# Side-chain changes in a nanobody against holo-[acyl-carrier-protein] synthase

The surface that this nanobody covered in the models of bacterial holo-[acyl-carrier-protein] synthase consisted of short β-strands, their adjoining proline- and glycine-rich loops, the edge of a helix and part of the C-terminal tail. Nonpolar side chains lay there alongside glutamates and hydroxyl groups. All structures and effects on binding described here were computed, and none was measured.

Target sequence: MMKQLGVDIVAVARIRTLGERYGERFLNRVYSASELSTCDRPDRWQCLAGRWAAKEAVIKLLPSRDLPTLREVEIAPGPEGAPIAVIRGTPWFNCSLSISHERDYAVAVAMVIQGEYGSMYESGDS

Starting nanobody sequence: QVQLVETGGGLVQPGGSLRLSCTASGFIFSIYYMTWYRQAPGKQRELVAVINSDGRVTNYTDSVRGRFTISRDNTKNMVYLQMNSLKPEDTAVYYCNVLGSSSWGQGTQVTVSS

Structure prediction before any mutation:
């Protein structure tokens, strides 16, 4: 049975400390090259912490068997704002995802939208 | 402003091949995932393929897996769809897009008919 709501909060300092101590070896275990490139900007650690929180929130929605790793849950940027969860290369359009952060913390919420379970449909006809 | 121009469609016999191209402009192409969709007459637009921003992760709808290949060239702001072993059910207008965007180009018509 799939859960309908996942939330996670991540301390920005935790991500920064791990990234600075272990470098790209550690970061590549959690983030794709695409995600690292997306976060190559002045608020890098907040951006990465937000994506970590988003990955965790998404994973909480999934059945407990055959869970993806954090690396396998990619958080794609959306050009109109909302990030999109892509699990092992498959976009999950039925998962509504929101990320917020302040200086010290990032939080993400993931919610399953009923009525389109399992669909890869994107609203192109609106 | 996202602008997308699809080319390469045409009429082809079953079993044939086509290569679609998409030129993208008006945004930072290299940070976004790109997609191909198709829409047959009277049908909803459906996702066909997706590619992540560096091109290393791809996926496909089941009906085209093994026959279609998505690729991209970030130096030219181009995305491609190589379509092999085409079937009449592949007949549709094909659109590229940025993953998550509601802005659509005109698409390119692919018709597979004997």

Residues are numbered sequentially along each chain, without an antibody numbering scheme. Each mutant carried a single change and was compared with the reference, the best design up to that point.

## I31->K

The change I31->K in CDR1 was computed to be about neutral. The binder's isoleucine had only grazed the target's T38 and P77, whereas lysine lay against P77. Lysine can rest its methylene groups on a proline ring while its charge stays in water, but the closer contact brought no clear benefit. The starting design remained the reference.

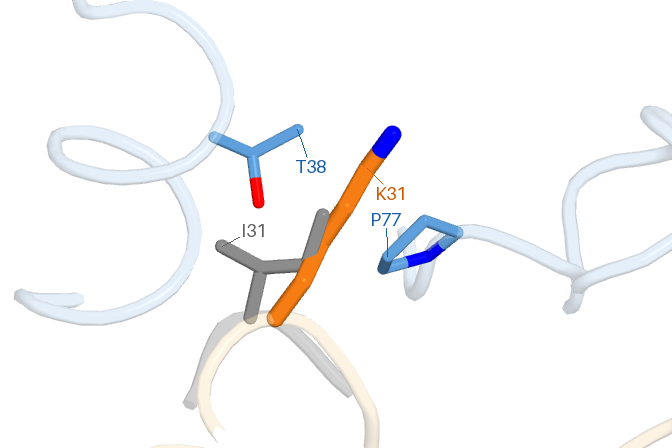
I31->K near the target's T38 and P77, with the old side chain gray, the new one orange and target residues blue. Each close-up shows one of several predicted models, with close polar atoms joined by dashes; a bond that most other predictions lack is treated as absent in the text.

## V98->E

In CDR3, V98->E was computed to be strongly unfavorable. The binder's valine had rested on the target's P79, and the mutant could not be placed reliably on the target. A proline ring offers nothing to compensate a carboxylate for lost water, which probably made glutamate a poor neighbor. Valine was kept.

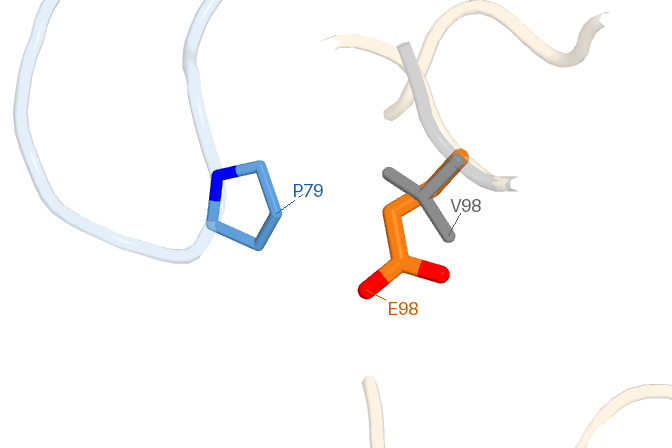
V98->E beside the target's P79, with the mutant superimposed on the earlier design's pose.

## N59->F

The CDR2 change N59->F was also computed to be very unfavorable. The binder's asparagine had lain against the target's G89 and formed a hydrogen bond with T90. With phenylalanine, no dependable binding mode emerged. The ring could not replace that bond and may have been too bulky so close to the target's loop, so the change was discarded.

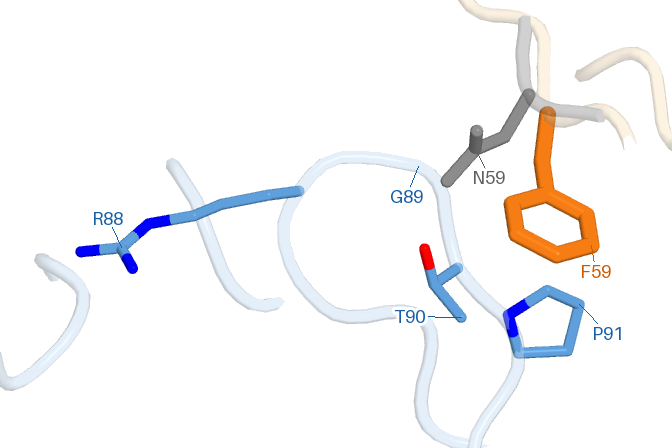
N59->F beside the target's R88, G89, T90 and P91.

## N52->Y

For N52->Y, also in CDR2, the computed effect was strongly unfavorable. The binder's asparagine had formed a hydrogen bond with the target's S34, and the mutant's position on the target was uncertain. Tyrosine can also form hydrogen bonds, but its hydroxyl sits at the far end of a large ring, which perhaps found no room. Asparagine stayed.

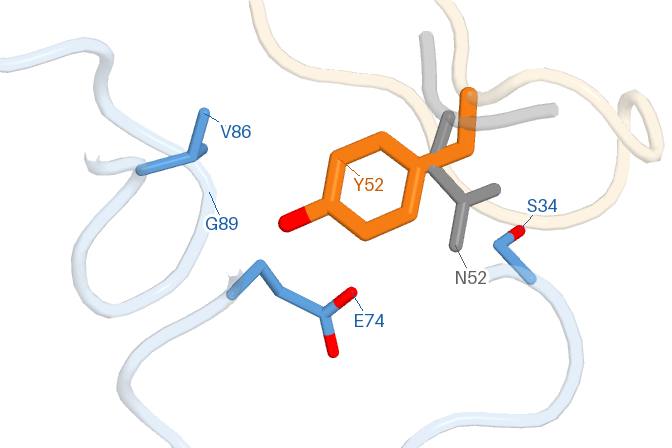
N52->Y among the target's S34, E74, V86 and G89.

## L99->T

L99->T in CDR3 was computed to be highly unfavorable. The binder's leucine had nestled against a hydrophobic patch formed by the target's I84, P91 and F93. Threonine is shorter and carries a hydroxyl, so it would probably cover the patch poorly. No convincing complex was predicted, and leucine was retained.

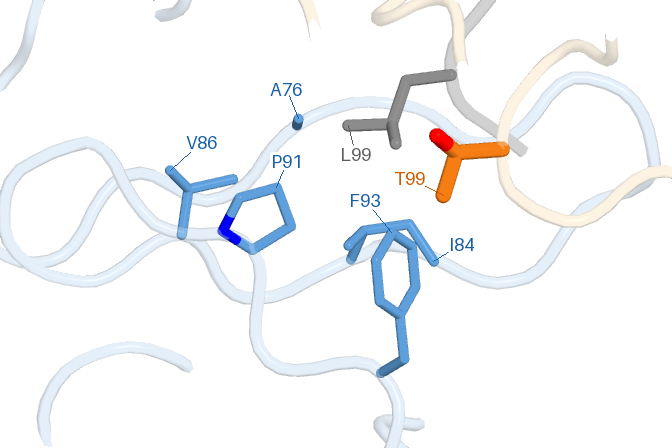
L99->T with the target's A76, I84, V86, P91 and F93.

## L99->S

Serine at the same position, L99->S, was likewise computed to be very unfavorable. In place of leucine's contacts with the target's I84, P91 and F93, the model offered no reliable arrangement. Serine has even less nonpolar surface than threonine, and both results suggested that the patch needed a substantial hydrocarbon side chain. The reference was unchanged.

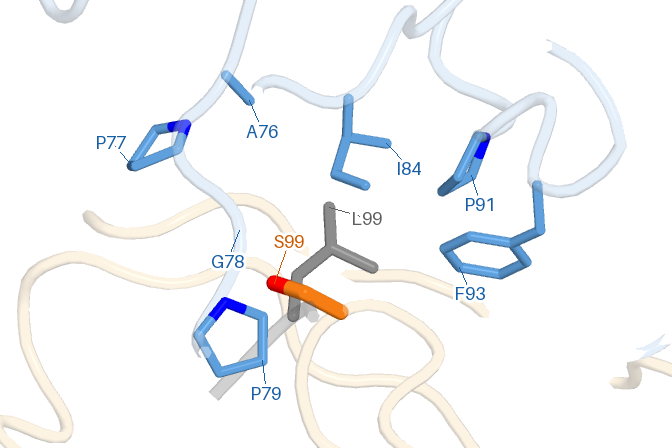
L99->S near target residues including P79, I84, P91 and F93.

## Y33->W

The CDR1 change Y33->W was computed to be favorable. The binder's tyrosine had lain across the target's E74, A76 and V86 and formed a hydrogen bond with E74. Tryptophan covered the same residues without that bond. Its broader ring system probably fitted the nonpolar strand surface well enough to outweigh the loss, a reminder that a modeled hydrogen bond need not be worth preserving. This mutant became the reference, and W33 was carried forward.

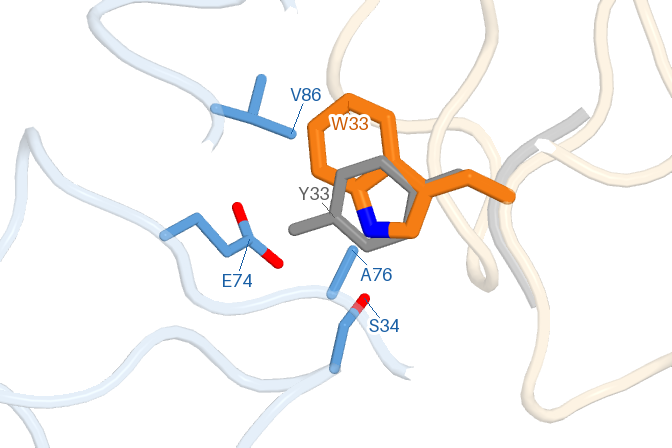
Y33->W with the target's S34, E74, A76 and V86.

## I31->M

On the new reference, I31->M was computed to make little difference. The binder's isoleucine and the methionine that replaced it both merely brushed the target's P77. At the rim of the interface, exchanging a branched hydrophobic side chain for a flexible one apparently altered little. The change was not adopted.

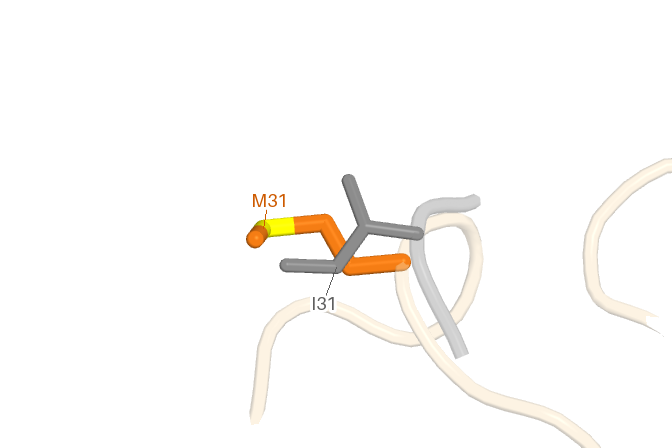
I31->M, with no target residue close enough to be drawn.

## Y32->S

One residue along CDR1, Y32->S was computed to be strongly unfavorable. The binder's tyrosine had lain over the target's P77 and G78, while the serine mutant had no well-defined placement. Aromatic rings pair well with proline and with the exposed backbone of glycine. Serine kept a hydroxyl but lacked the ring, which was probably the useful part. Tyrosine remained.

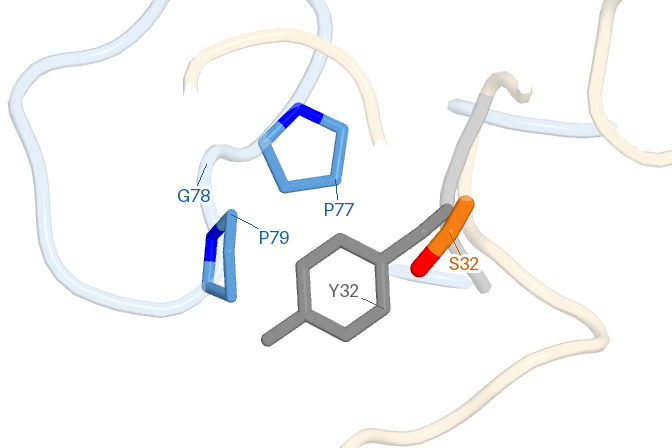
Y32->S beside the target's P77, G78 and P79.

## W33->R

The computed effect of W33->R was severely unfavorable. The binder's tryptophan had covered the target's E74, A76 and V86, and with arginine no trustworthy complex was obtained. Arginine might have been expected to pair with E74, but a flexible, charged side chain is a poor cover for alanine and valine. Together with the tyrosine result, this suggested that aromatic surface mattered more here than a polar partner for the glutamate. W33 was kept.

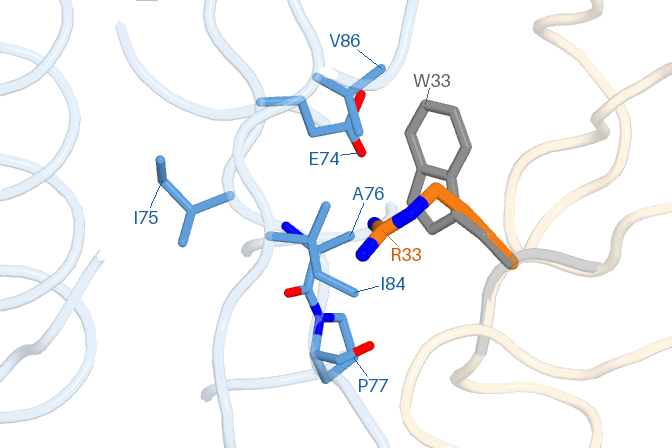
W33->R near the target's E74, A76, I84 and V86, with the mutant superimposed on the earlier design's pose.

## V50->M

V50->M in CDR2 was computed to be very unfavorable. Methionine still touched the target's P91, as valine had, but contacts shifted around it. The binder's framework residue L47 lost its hold on the target's F93 and M120, and the binder's N52 lost its hydrogen bond to the target's S34, although W33 gained one to the target's E74. The longer side chain may have nudged the two surfaces out of register, preserving its own contact at its neighbors' expense. The reference kept valine.

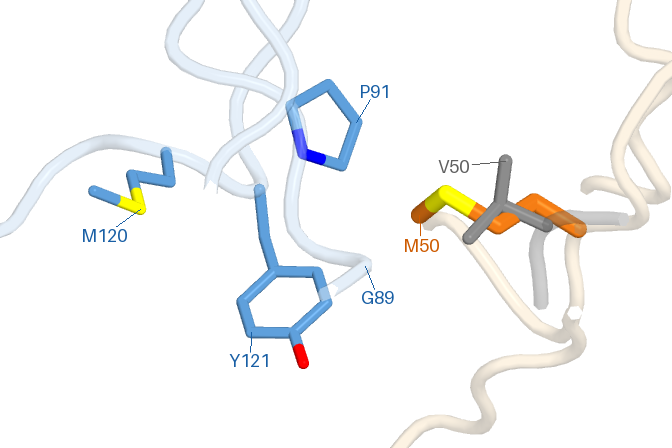
V50->M with the target's G89, P91, M120 and Y121.

## L99->Q

In CDR3, L99->Q was computed to be strongly unfavorable. Leucine had sat on the target's I84, P91 and F93, but the mutant bound in a different pose, with glutamine against the target's L67, P68 and T69 and hydrogen-bonded to the backbone of P68. These contacts belonged to another arrangement and did not add to the original interface. Glutamine is at least as long as leucine, so the series at this position suggested that length could not substitute for hydrophobicity. The mutant was set aside.

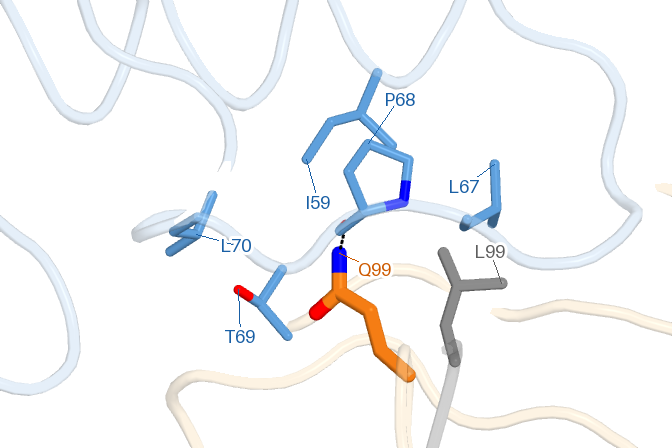
L99->Q near the target's L67, P68 and T69, with the earlier binder superimposed on the mutant's pose.

## S101->I

For S101->I in CDR3, the computed outcome was highly unfavorable. The binder's serine had made only glancing contact with the target's P79, yet the isoleucine mutant could not be positioned with confidence. So slight a contact did not explain the result, though a bulky, β-branched residue may have disturbed the short loop. Serine was retained.

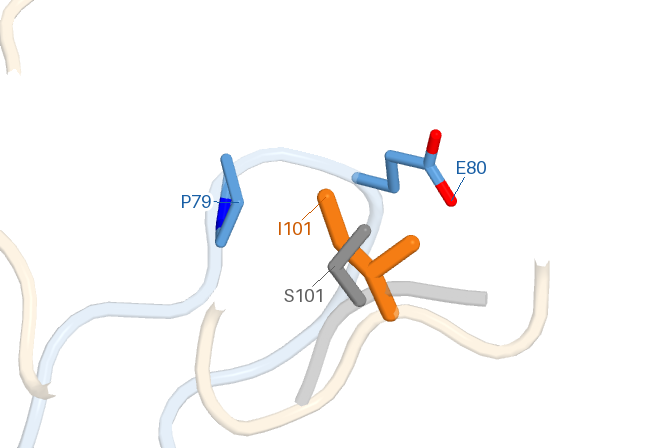
S101->I beside the target's P79 and E80.

## I31->S

I31->S in CDR1 was computed to be essentially neutral. Like the isoleucine before it, the binder's serine just skimmed the target's P77. Charged, hydrophobic and small polar replacements had now all been tolerated, which implied that this side chain contributed little to predicted binding. The reference still carried isoleucine.

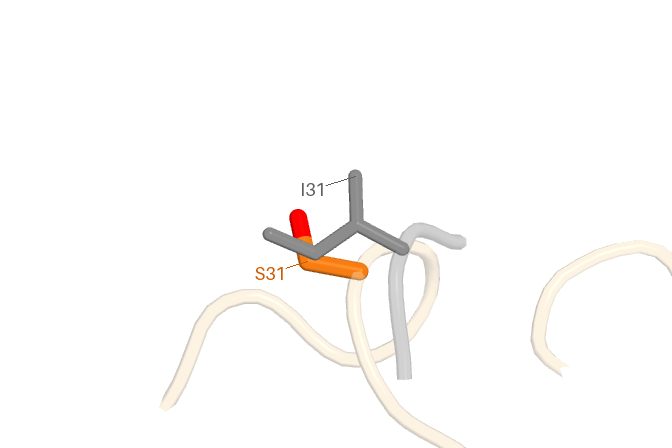
I31->S, with no target residue near enough to be shown.

## V98->N

The CDR3 change V98->N was computed to be very unfavorable. Valine's contact with the target's P79 gave way to an uncertain placement of the whole binder. Asparagine is uncharged and close to valine in size, so glutamate's charge was unlikely to be the whole problem at this position. Both replacements put polar atoms where a hydrocarbon had met the proline. Valine stayed.

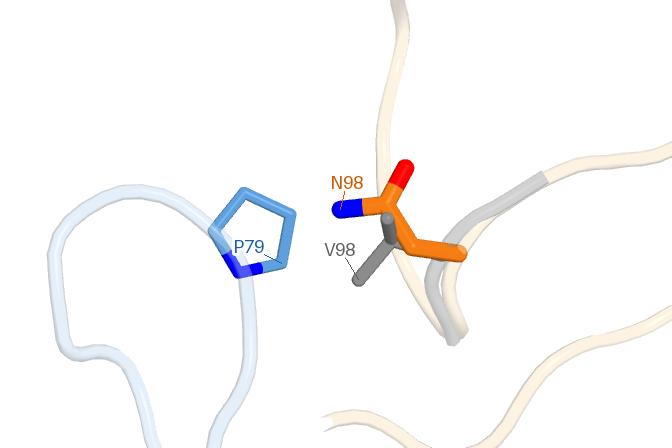
V98->N next to the target's P79.

## G100->S

Also in CDR3, G100->S was computed to be strongly unfavorable. The binder's glycine had only lightly touched the target's P79 and I84, and the mutant yielded no reliable complex. Those contacts alone did not account for the effect. Glycine permits backbone angles and close approaches that other residues do not, and either might have helped seat the neighboring L99. The change was rejected.

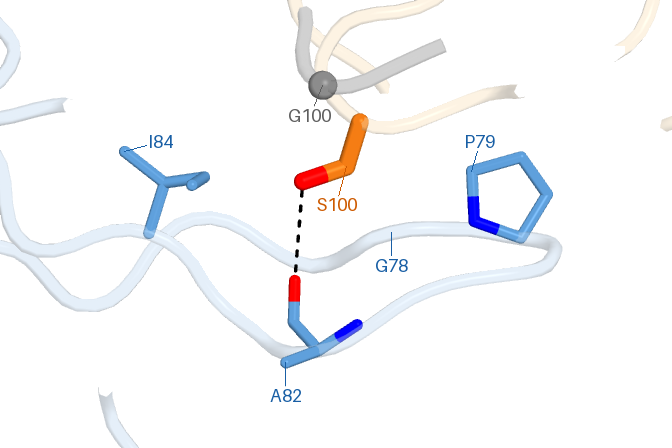
G100->S among the target's G78, P79, A82 and I84.

## V98->A

With V98->A, the computed effect was again highly unfavorable. The binder's valine had leaned on the target's P79, whereas the alanine mutant had no dependable pose. Alanine introduced no polarity and simply removed two methyl groups. Taken with glutamate and asparagine, it suggested that valine's branched, nonpolar shape was needed, whether to meet the proline or to support CDR3. The reference was left as it was.

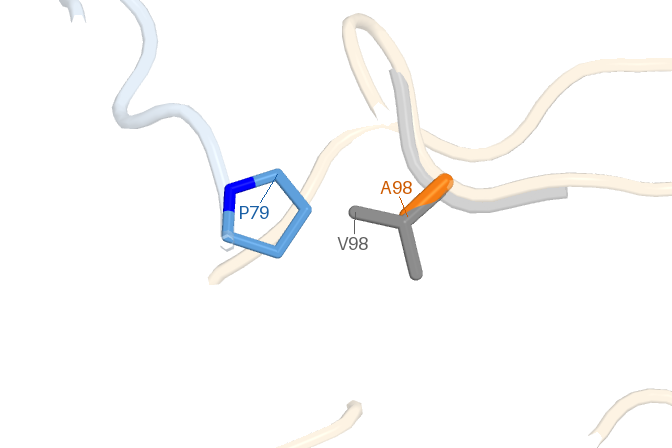
V98->A beside the target's P79.

## D54->Y

In CDR2, D54->Y was computed to be favorable. The binder's aspartate had scarcely reached the target's A33 and S34, while tyrosine lay against both. Elsewhere on the binder, W33 gained a hydrogen bond to the target's S34 and N52 lost its own. The binder's R56 also formed a salt bridge with the target's E74, and its T58 formed a hydrogen bond with the backbone of the target's G89.

The ring probably covered the helix edge better than a small carboxylate could, but the benefit could not be divided between that contact and the wider adjustments. The loss of N52's bond also suggested that the earlier N52->Y result owed more to bulk than to the missing bond. This mutant became the reference.

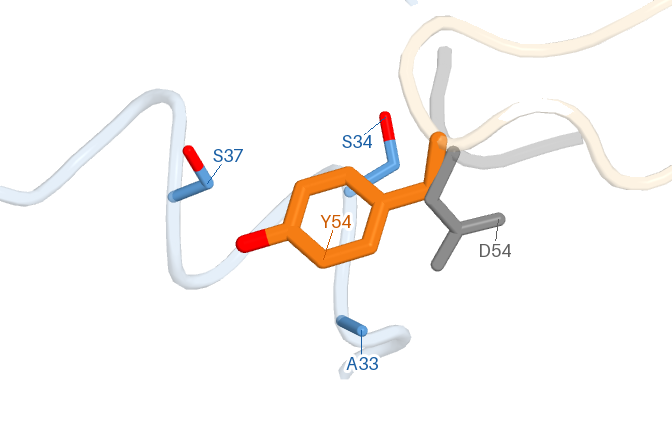
D54->Y with the target's A33, S34 and S37.

## The final design

The best design carried Y33->W and D54->Y. It was computed to be far more favorable than the starting nanobody, and its interface was predicted with confidence.

Final nanobody sequence: QVQLVETGGGLVQPGGSLRLSCTASGFIFSIYWMTWYRQAPGKQRELVAVINSYGRVTNYTDSVRGRFTISRDNTKNMVYLQMNSLKPEDTAVYYCNVLGSSSWGQGTQVTVSS

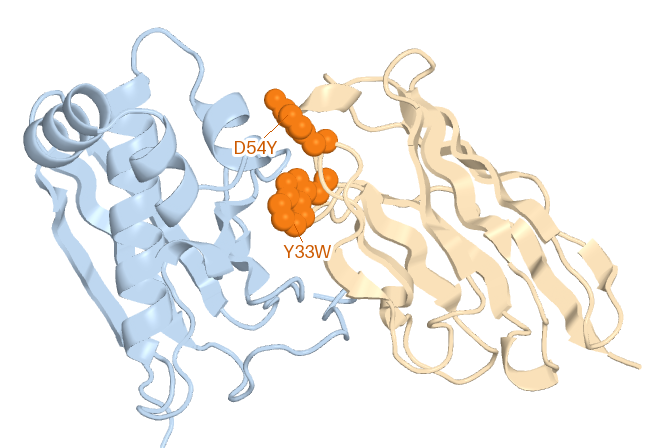
The whole final complex, with the target pale blue, the binder pale orange and the side chains that differ from the start as orange spheres.

## What the predictions favored at this surface

The predictions favored aromatic side chains at binder positions 32, 33 and 54: tyrosine over the target's P77 to P79 loop, tryptophan across its E74, A76 and V86, and tyrosine against its A33 and S34. In CDR3 they favored branched hydrocarbons, with V98 on the target's P79 and L99 on its I84, P91 and F93. The binder's compact V50 met the target's P91, apparently leaving room for L47 to reach the target's F93 and M120.

Polar contacts surrounded this core. The binder's N59 formed hydrogen bonds with the target's G89 backbone and T90, and phenylalanine was not tolerated in its place. The binder's S53 bonded to the target's S34, its T58 to the G89 backbone, and its R56 paired with E74 despite lying near the target's like-charged R71, although none of these binder residues was varied.

The changes to avoid, according to the predictions, were small or polar replacements at binder positions 32, 98 and 99, arginine at 33, and added bulk at 50, 52, 59, 100 and 101. Only position 31, at the rim, accepted every replacement tried, and none brought a clear predicted gain.